Substitutions in a minibinder against Rhizobium 4-carboxymuconolactone decarboxylase

The binder covered a mostly helical surface of Rhizobium 4-carboxymuconolactone decarboxylase, where aromatic and small nonpolar side chains lay among charged ones.

Target sequence: MTMAISSRIAFPDEGAMSEDQLRVRDEIARGPRGGVRGPLRLLLHTPQIAQRVQALGEVLRWGTTLSKTTVEVSILLTARETRADYVWHFHSALAAREDLLSFAALEDLSHGRIPDELSENERVIAAFVLALFADDHIGDAQLAGVVEHIGEAGLIELLCLVGYYHIGGYIAAVAELRHSNDV

Starting 68-residue minibinder: RRRSSAAEDEELMAEIAVLFQEVLELISKLGLDSADYKEYQDEFFAAGNKEDAIEVLKKLRDYLEAQL

Predicted structure:
Amino acid sequence: MTMAISSRIAFPDEGAMSEDQLRVRDEIARGPRGGVRGPLRLLLHTPQIAQRVQALGEVLRWGTTLSKTTVEVSILLTARETRADYVWHFHSALAAREDLLSFAALEDLSHGRIPDELSENERVIAAFVLALFADDHIGDAQLAGVVEHIGEAGLIELLCLVGYYHIGGYIAAVAELRHSNDV
Amino acid sequence: RRRSSAAEDEELMAEIAVLFQEVLELISKLGLDSADYKEYQDEFFAAGNKEDAIEVLKKLRDYLEAQL
Repeated sequence: MTMAISSRIAFPDEGAMSEDQLRVRDEIARGPRGGVRGPLRLLLHTPQIAQRVQALGEVLRWGTTLSKTTVEVSILLTARETRADYVWHFHSALAAREDLLSFAALEDLSHGRIPDELSENERVIAAFVLALFADDHIGDAQLAGVVEHIGEAGLIELLCLVGYYHIGGYIAAVAELRHSNDV
Repeated sequence: RRRSSAAEDEELMAEIAVLFQEVLELISKLGLDSADYKEYQDEFFAAGNKEDAIEVLKKLRDYLEAQL
């Protein structure tokens, strides 16, 4: 059985990529991602944007003050919010493989529940991310609580991380990106 | 030595993602206590390569499907 990635938006043709597309593809592959996947494949239609988006994503995934678990929980909650199934499937398997989140915790997150195994710090942050998706005002007490746990810099990093994954989320959702067992 | 190319590695990563989602859906449907699948979870984390991780997920999926 061959696993394929399906998309309503055509991926760039590997055999006809421009010099700029190839350069950005290779830059991404040489980085910590190790390859071009999912929404980044579609972003290669616009290589100047792709380069900047992938560079921002690199910092947000590996270069912030946020814990690895906090980063992955925030990504997973955002993927659920945007209905980006490809992003959810990729990151949930990654988090389990890296032993950042148990299978039980990932099952909770798949239903929008905050897992009990998260630390108090991680639970406060997860609740804040969920609050961003609600149509309610973020109260002063909740904001102060997040700043107490991760500081102003951590708060800005978190907001940028969530915003960044909306970019990928919109692309994945419109493209209906998903893994397929049929070729 | 390894024979995997970038394309082969991407295919293995995709297979893990699909199998893992199937496993989570079964866990949710069955309402299992985490102790019921803990050994498989530990084996999945300990797997030394993607091929072994896939085999653990297949075994777990088969175990869970037998509970339906």

The binder's first helix ran across target residues W88 to H111 and also reached M3, R37 and H179, while all three binder helices met target F103. Every structure and binding outcome here was computed, and none was measured. Each mutant was made from the best design so far, called the parent.

1. E11A and M13E altered the first helix, where E11 had touched target T2 and M13 had rested on target R37 and F90. This mutant was predicted to bind more tightly than the starting design, and it became the parent. A11 only grazed target M3, while E13 kept the methionine's partners and took over binder E10's salt bridge to target R37. Charge pairing plausibly helped, though neither substitution was tested alone.

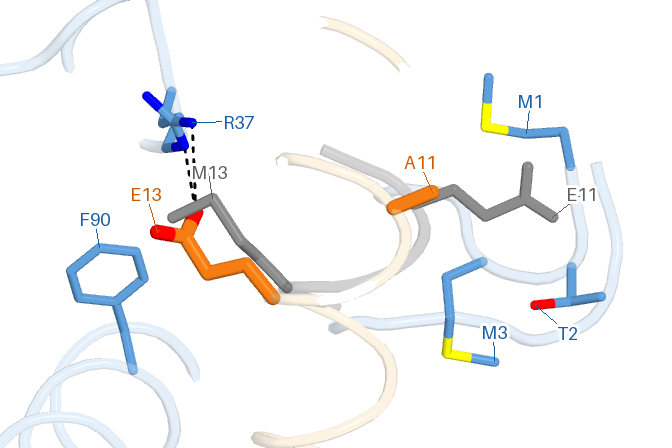
M13E and E11A near target T2, M3, R37 and F90, with old side chains gray, new ones orange and target residues blue. Throughout, dashed lines are the polar contacts of just the one model drawn; a bond that most other predictions lack is treated as absent in the text.

2. F20P and L24W replaced two first-helix residues lying against target F103 and L106, with F20 also covering S92, A93 and A96. The mutant was predicted to engage the target far less tightly than the parent. No reliable binding geometry emerged. Proline may have distorted the helix, and tryptophan may have crowded the interface.

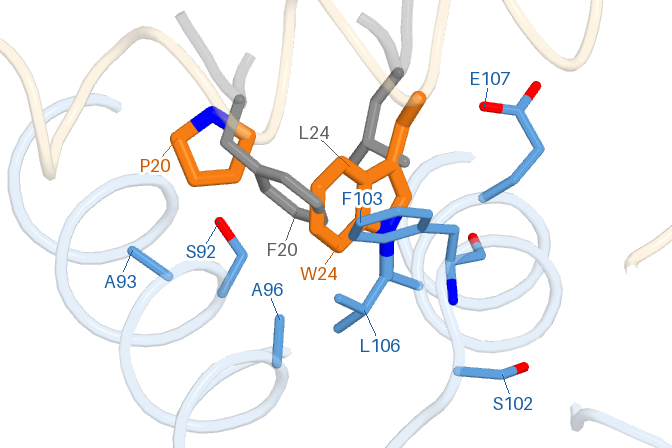
F20P and L24W beside target S92, A93, A96, F103 and L106.

3. F20W enlarged that same phenylalanine, and Y37E replaced a second-helix tyrosine touching target F103. Versus the parent, this was modelled as a much weaker binder. It could not be placed with confidence, perhaps because of the extra bulk or the charge near a nonpolar ring.

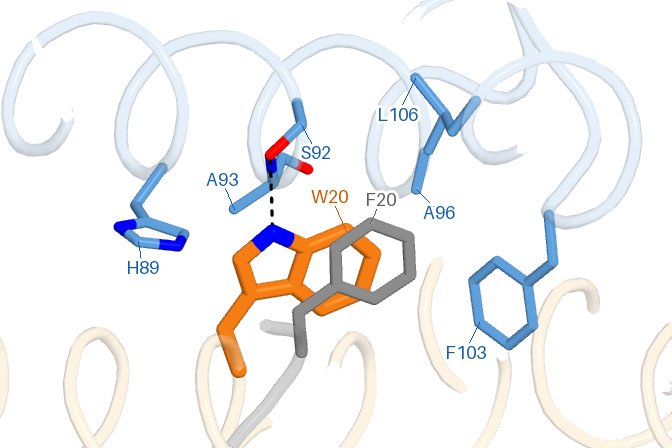
F20W among target H89, S92, A93, A96, F103 and L106.

4. A11Y replaced the alanine grazing target M3, and N49D changed a loop residue whose backbone hydrogen-bonded to target R97. Afterward, the modelled complex was about equally stable, so the parent stayed. Y11 only brushed target T2 and M3, and binder residues 47 and 49 lost their backbone bonds to R97, suggesting that these peripheral contacts mattered little.

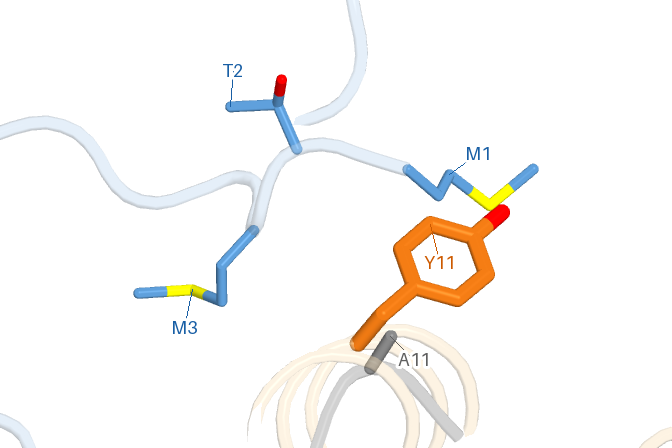
A11Y near target M1, T2 and M3.

5. F20M and I27R changed two first-helix contacts with target F103. Under these substitutions, predicted affinity fell sharply. R27 reached target A104 and formed a salt bridge with E107, but M20 missed target S92 and L106, and binder S28 lost its bond to target H111. The new charge pair apparently could not offset these losses.

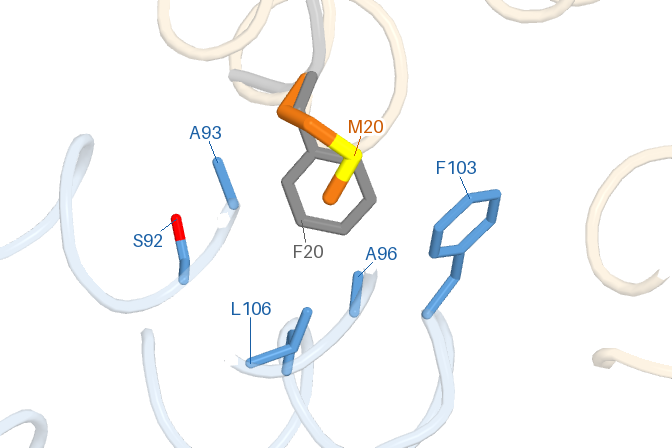
F20M beside target S92, A93, A96, F103 and L106.

6. E13M removed the glutamate paired with target R37, and V23I enlarged a valine touching target F103. This mutant was expected to bind less tightly than the parent. M13 still lay on target R37 and F90, the salt bridge reverted to binder E10, and I23 scarcely reached F103. This fitted a preference for glutamate at 13, although V23I may have contributed.

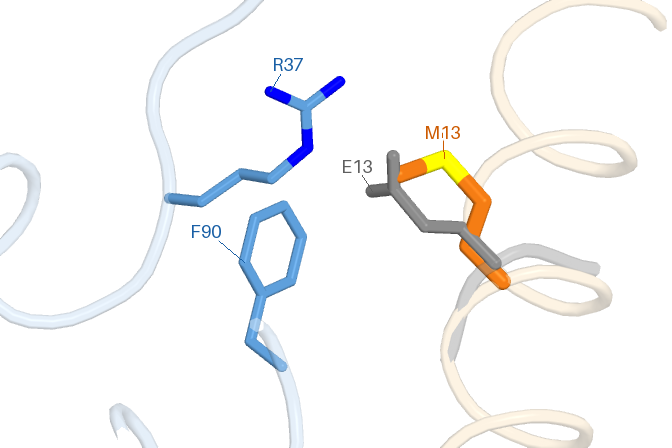
E13M beside target R37 and F90.

7. A17T, V23W and A47W enlarged residues that contacted target H89, F103 and, through the binder's loop backbone, R97. The binder bearing them was predicted to hold the target far less tightly. Its position was uncertain; these sites may have lacked room for larger side chains.

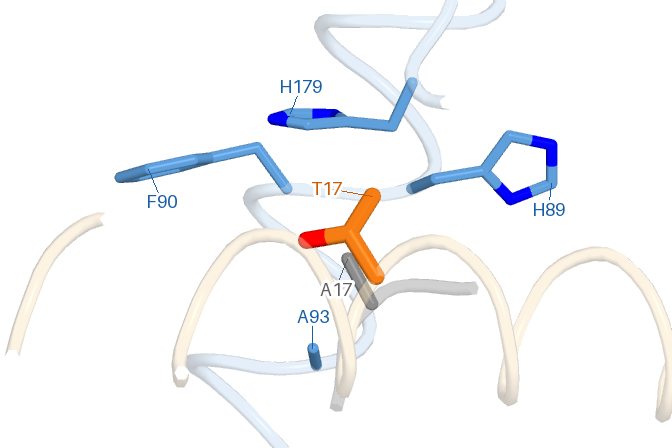
A17T near target H89, F90, A93 and H179.

8. E10W, S28R and Y37I changed, respectively, a contact with target R37, hydrogen bonds to target E107 and H111, and a contact with target F103. Against the parent, this was expected to be a far weaker binder. W10 lay on target V36 and R37, and I37 still met F103. R28 paired with E107 but lost H111, suggesting that the short serine fitted better.

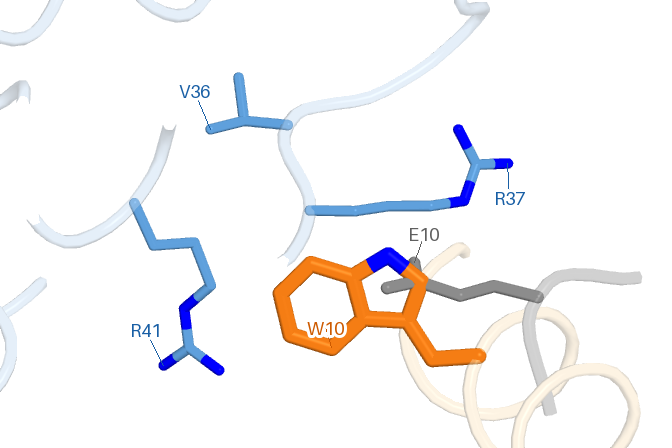
E10W near target V36, R37 and R41.

9. Y37R replaced the tyrosine on target F103, and A53L enlarged a third-helix alanine against target R97. Following these substitutions, the computed complex was much less stable. The new arginine turned to target A104 and E107, L53 hardly met R97, and binder V23 and F45 also left F103. Uncovering that ring probably outweighed a new salt bridge to E107.

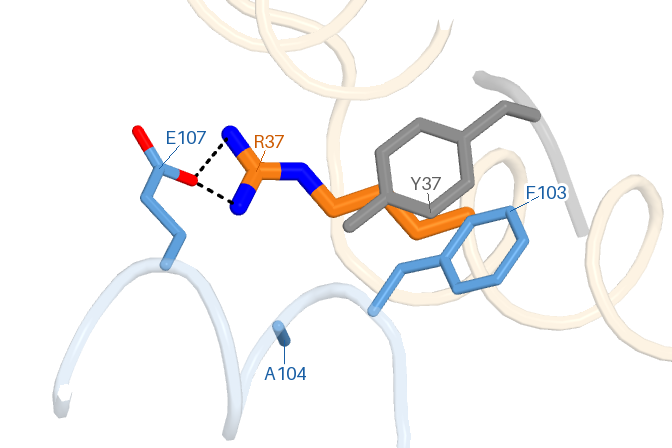
Y37R beside target F103, A104 and E107.

10. E10W and S28K altered opposite ends of the first helix, at target R37 and at target E107 and H111. Predicted affinity dropped steeply. W10 hydrogen-bonded to the backbone of target G34, but K28 made neither of serine's bonds, and binder A17 and L24 lost contacts. Both W10 mutants also lacked S28, so either change could have been responsible.

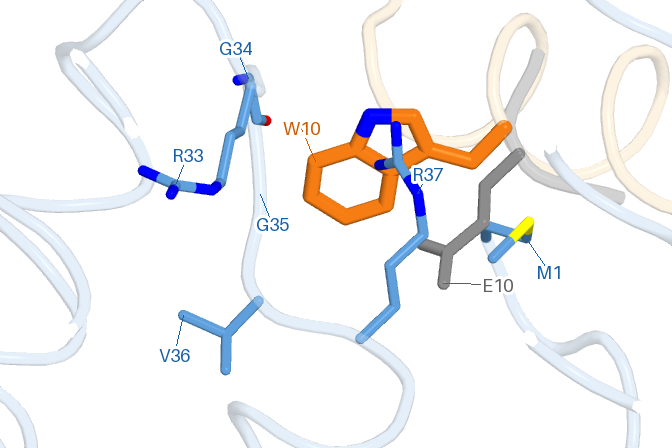
E10W near target G34, G35, V36 and R37.

11. L24G, I27A and L60P replaced three aliphatic residues surrounding target F103. Together they were predicted to weaken binding greatly, and no dependable arrangement emerged. Smaller side chains probably left the ring exposed, while glycine and proline may have destabilized their helices.

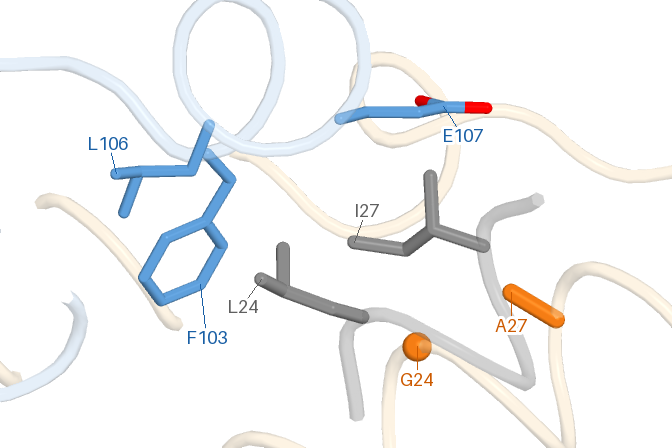
L24G and I27A beside target F103, L106 and E107.

12. L24D, Q41M and A53S changed a leucine on target F103 and L106, a glutamine bonded to F103's backbone, and an alanine on target R97. The mutant was predicted to engage far less tightly. Its placement was unresolved, but aspartate would be costly to bury, and methionine could not supply glutamine's hydrogen bond.

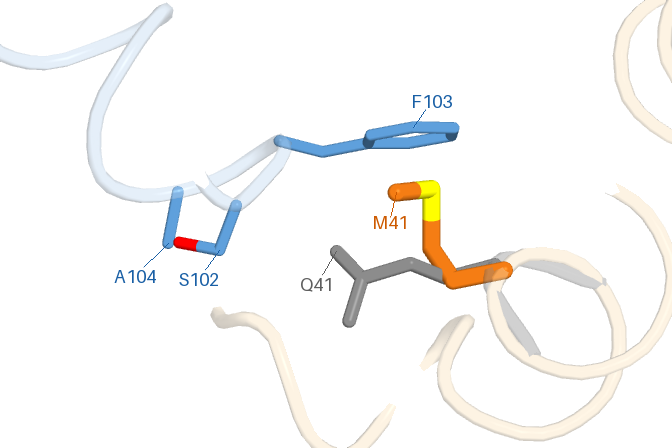
Q41M, laid onto the parent's pose, near target S102, F103 and A104.

13. E13L, F20W and F45R replaced the partner of target R37, the ring spanning target S92 to L106, and a contact with target D99 and F103. Versus the parent, this was computed to be a much weaker binder. W20 hydrogen-bonded to S92 and R45 paired with D99, but position 13 lost its salt bridge, and binder A17, V23 and L24 lost contacts. Tryptophan may have pushed its neighbors away.

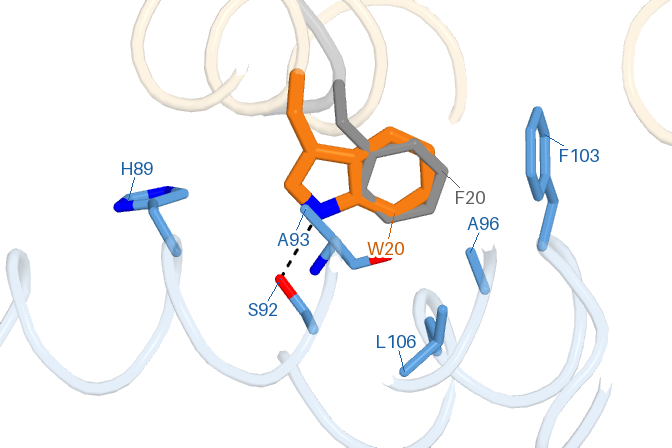
F20W among target H89, S92, A93, A96, F103 and L106.

14. F20K and Y37I removed two rings touching target F103, while A53D changed the alanine beside target R97. The modelled complex became far less stable, with no trustworthy geometry. Placing lysine on a largely nonpolar patch was one likely cost.

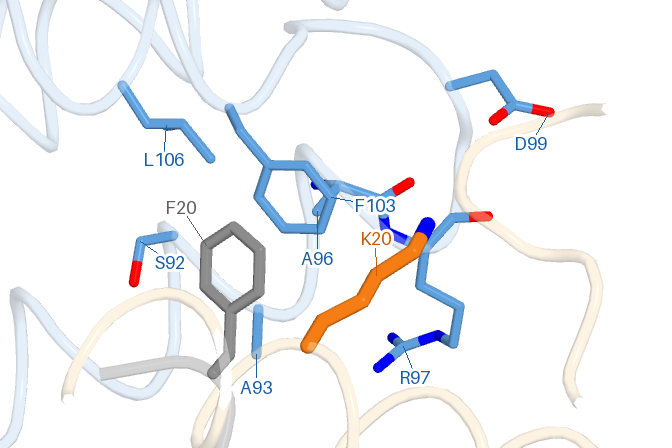
F20K near target A93, A96, R97, F103 and L106.

15. Y37F, F44A and F45P changed three second-helix contacts with target F103; F44 had also covered target A96 and R97, and F45 target D99. Computed affinity went down greatly, and the binder's position was unclear. Lost aromatic surface or a proline-disrupted helix seemed likelier causes than the missing hydroxyl.

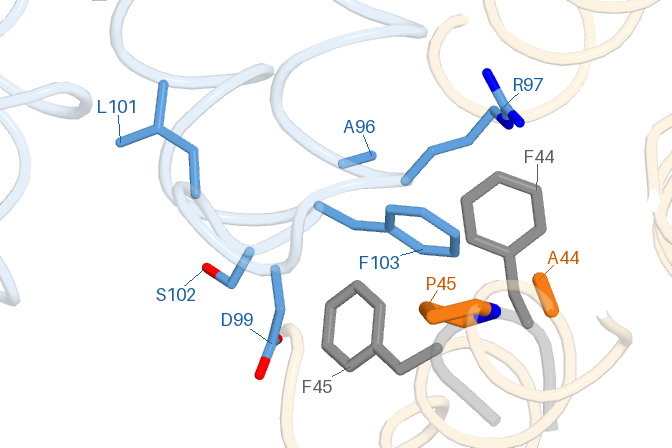
F44A and F45P beside target A96, R97, D99 and F103.

16. Q21N shortened a first-helix glutamine bonded to target W88, and Q41E changed the one bonded to target F103's backbone. This mutant was expected to bind more tightly, and it became the parent. N21 kept W88 and added hydrogen bonds to target S92 and the H89 backbone. E41 kept its bond, and binder E10 regained its salt bridge. The shorter amide probably fitted better, though its effect was not isolated.

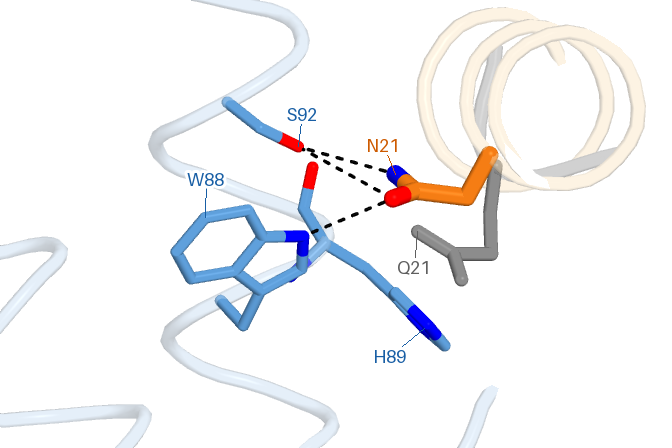
Q21N beside target W88, H89 and S92.

17. E10V removed a salt bridge to target R37, while I27H and F44L changed contacts with target F103. The binder bearing them was predicted to engage much less tightly than the parent. V10 still touched R37, but binder H27, L44 and Y37 all missed F103, and S28 lost target H111. Exposing F103 again offered a likely explanation.

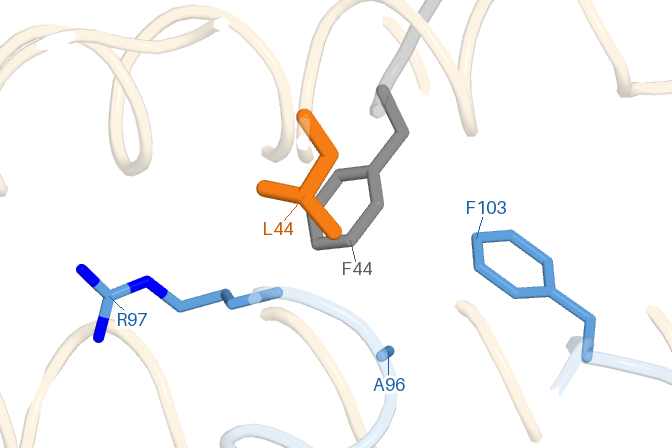
F44L beside target A96, R97 and F103.

18. L32A changed a loop residue without lasting target contact, S34P a second-helix residue grazing target A104, and F45V a ring on target D99. Versus the parent, this was predicted to be the stronger binder, and it was kept. All three positions contacted the target much as before, while binder V23 regained target F103 and I27 reached target E107. These small shifts did not clearly explain the gain.

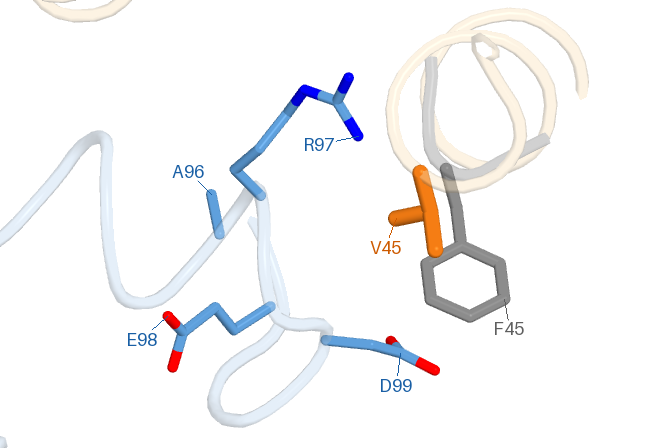
F45V near target A96, R97, E98 and D99.

The best design carried E11A, M13E, Q21N, L32A, S34P, Q41E and F45V. Its interface was modelled confidently, and it was predicted to bind far better than the start.

Final sequence: RRRSSAAEDEALEAEIAVLFNEVLELISKLGADPADYKEYEDEFVAAGNKEDAIEVLKKLRDYLEAQL

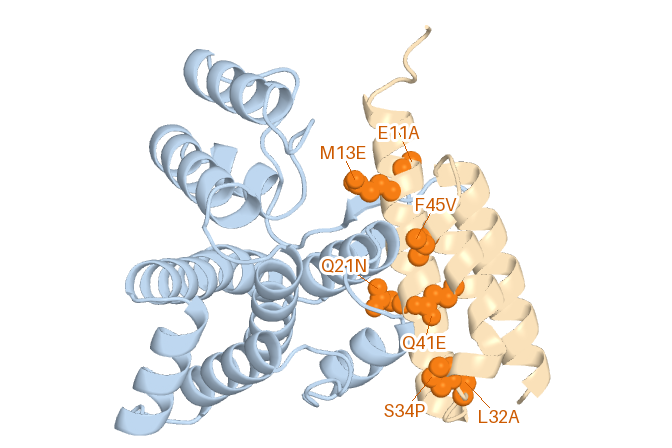
The final complex, with target pale blue, binder pale orange and side chains differing from the start as orange spheres.

Overall, the predictions favored enclosing target F103 with binder F20, V23, L24, I27, Y37, F44 and L60. Every mutant replacing F20 fared far worse, although each carried other substitutions. Around this nonpolar core, the predictions favored glutamate at binder position 13 for target R37, asparagine at 21 for target W88 and S92, serine at 28 for target E107 and H111, and a hydrogen-bond acceptor at 41 for the F103 backbone. Binder positions 17 and 53 stayed small, and valine sufficed at 45. The predictions disfavored combinations that put charge or extra bulk in the core, placed proline well inside a helix, or traded existing packing and hydrogen bonds for peripheral salt bridges.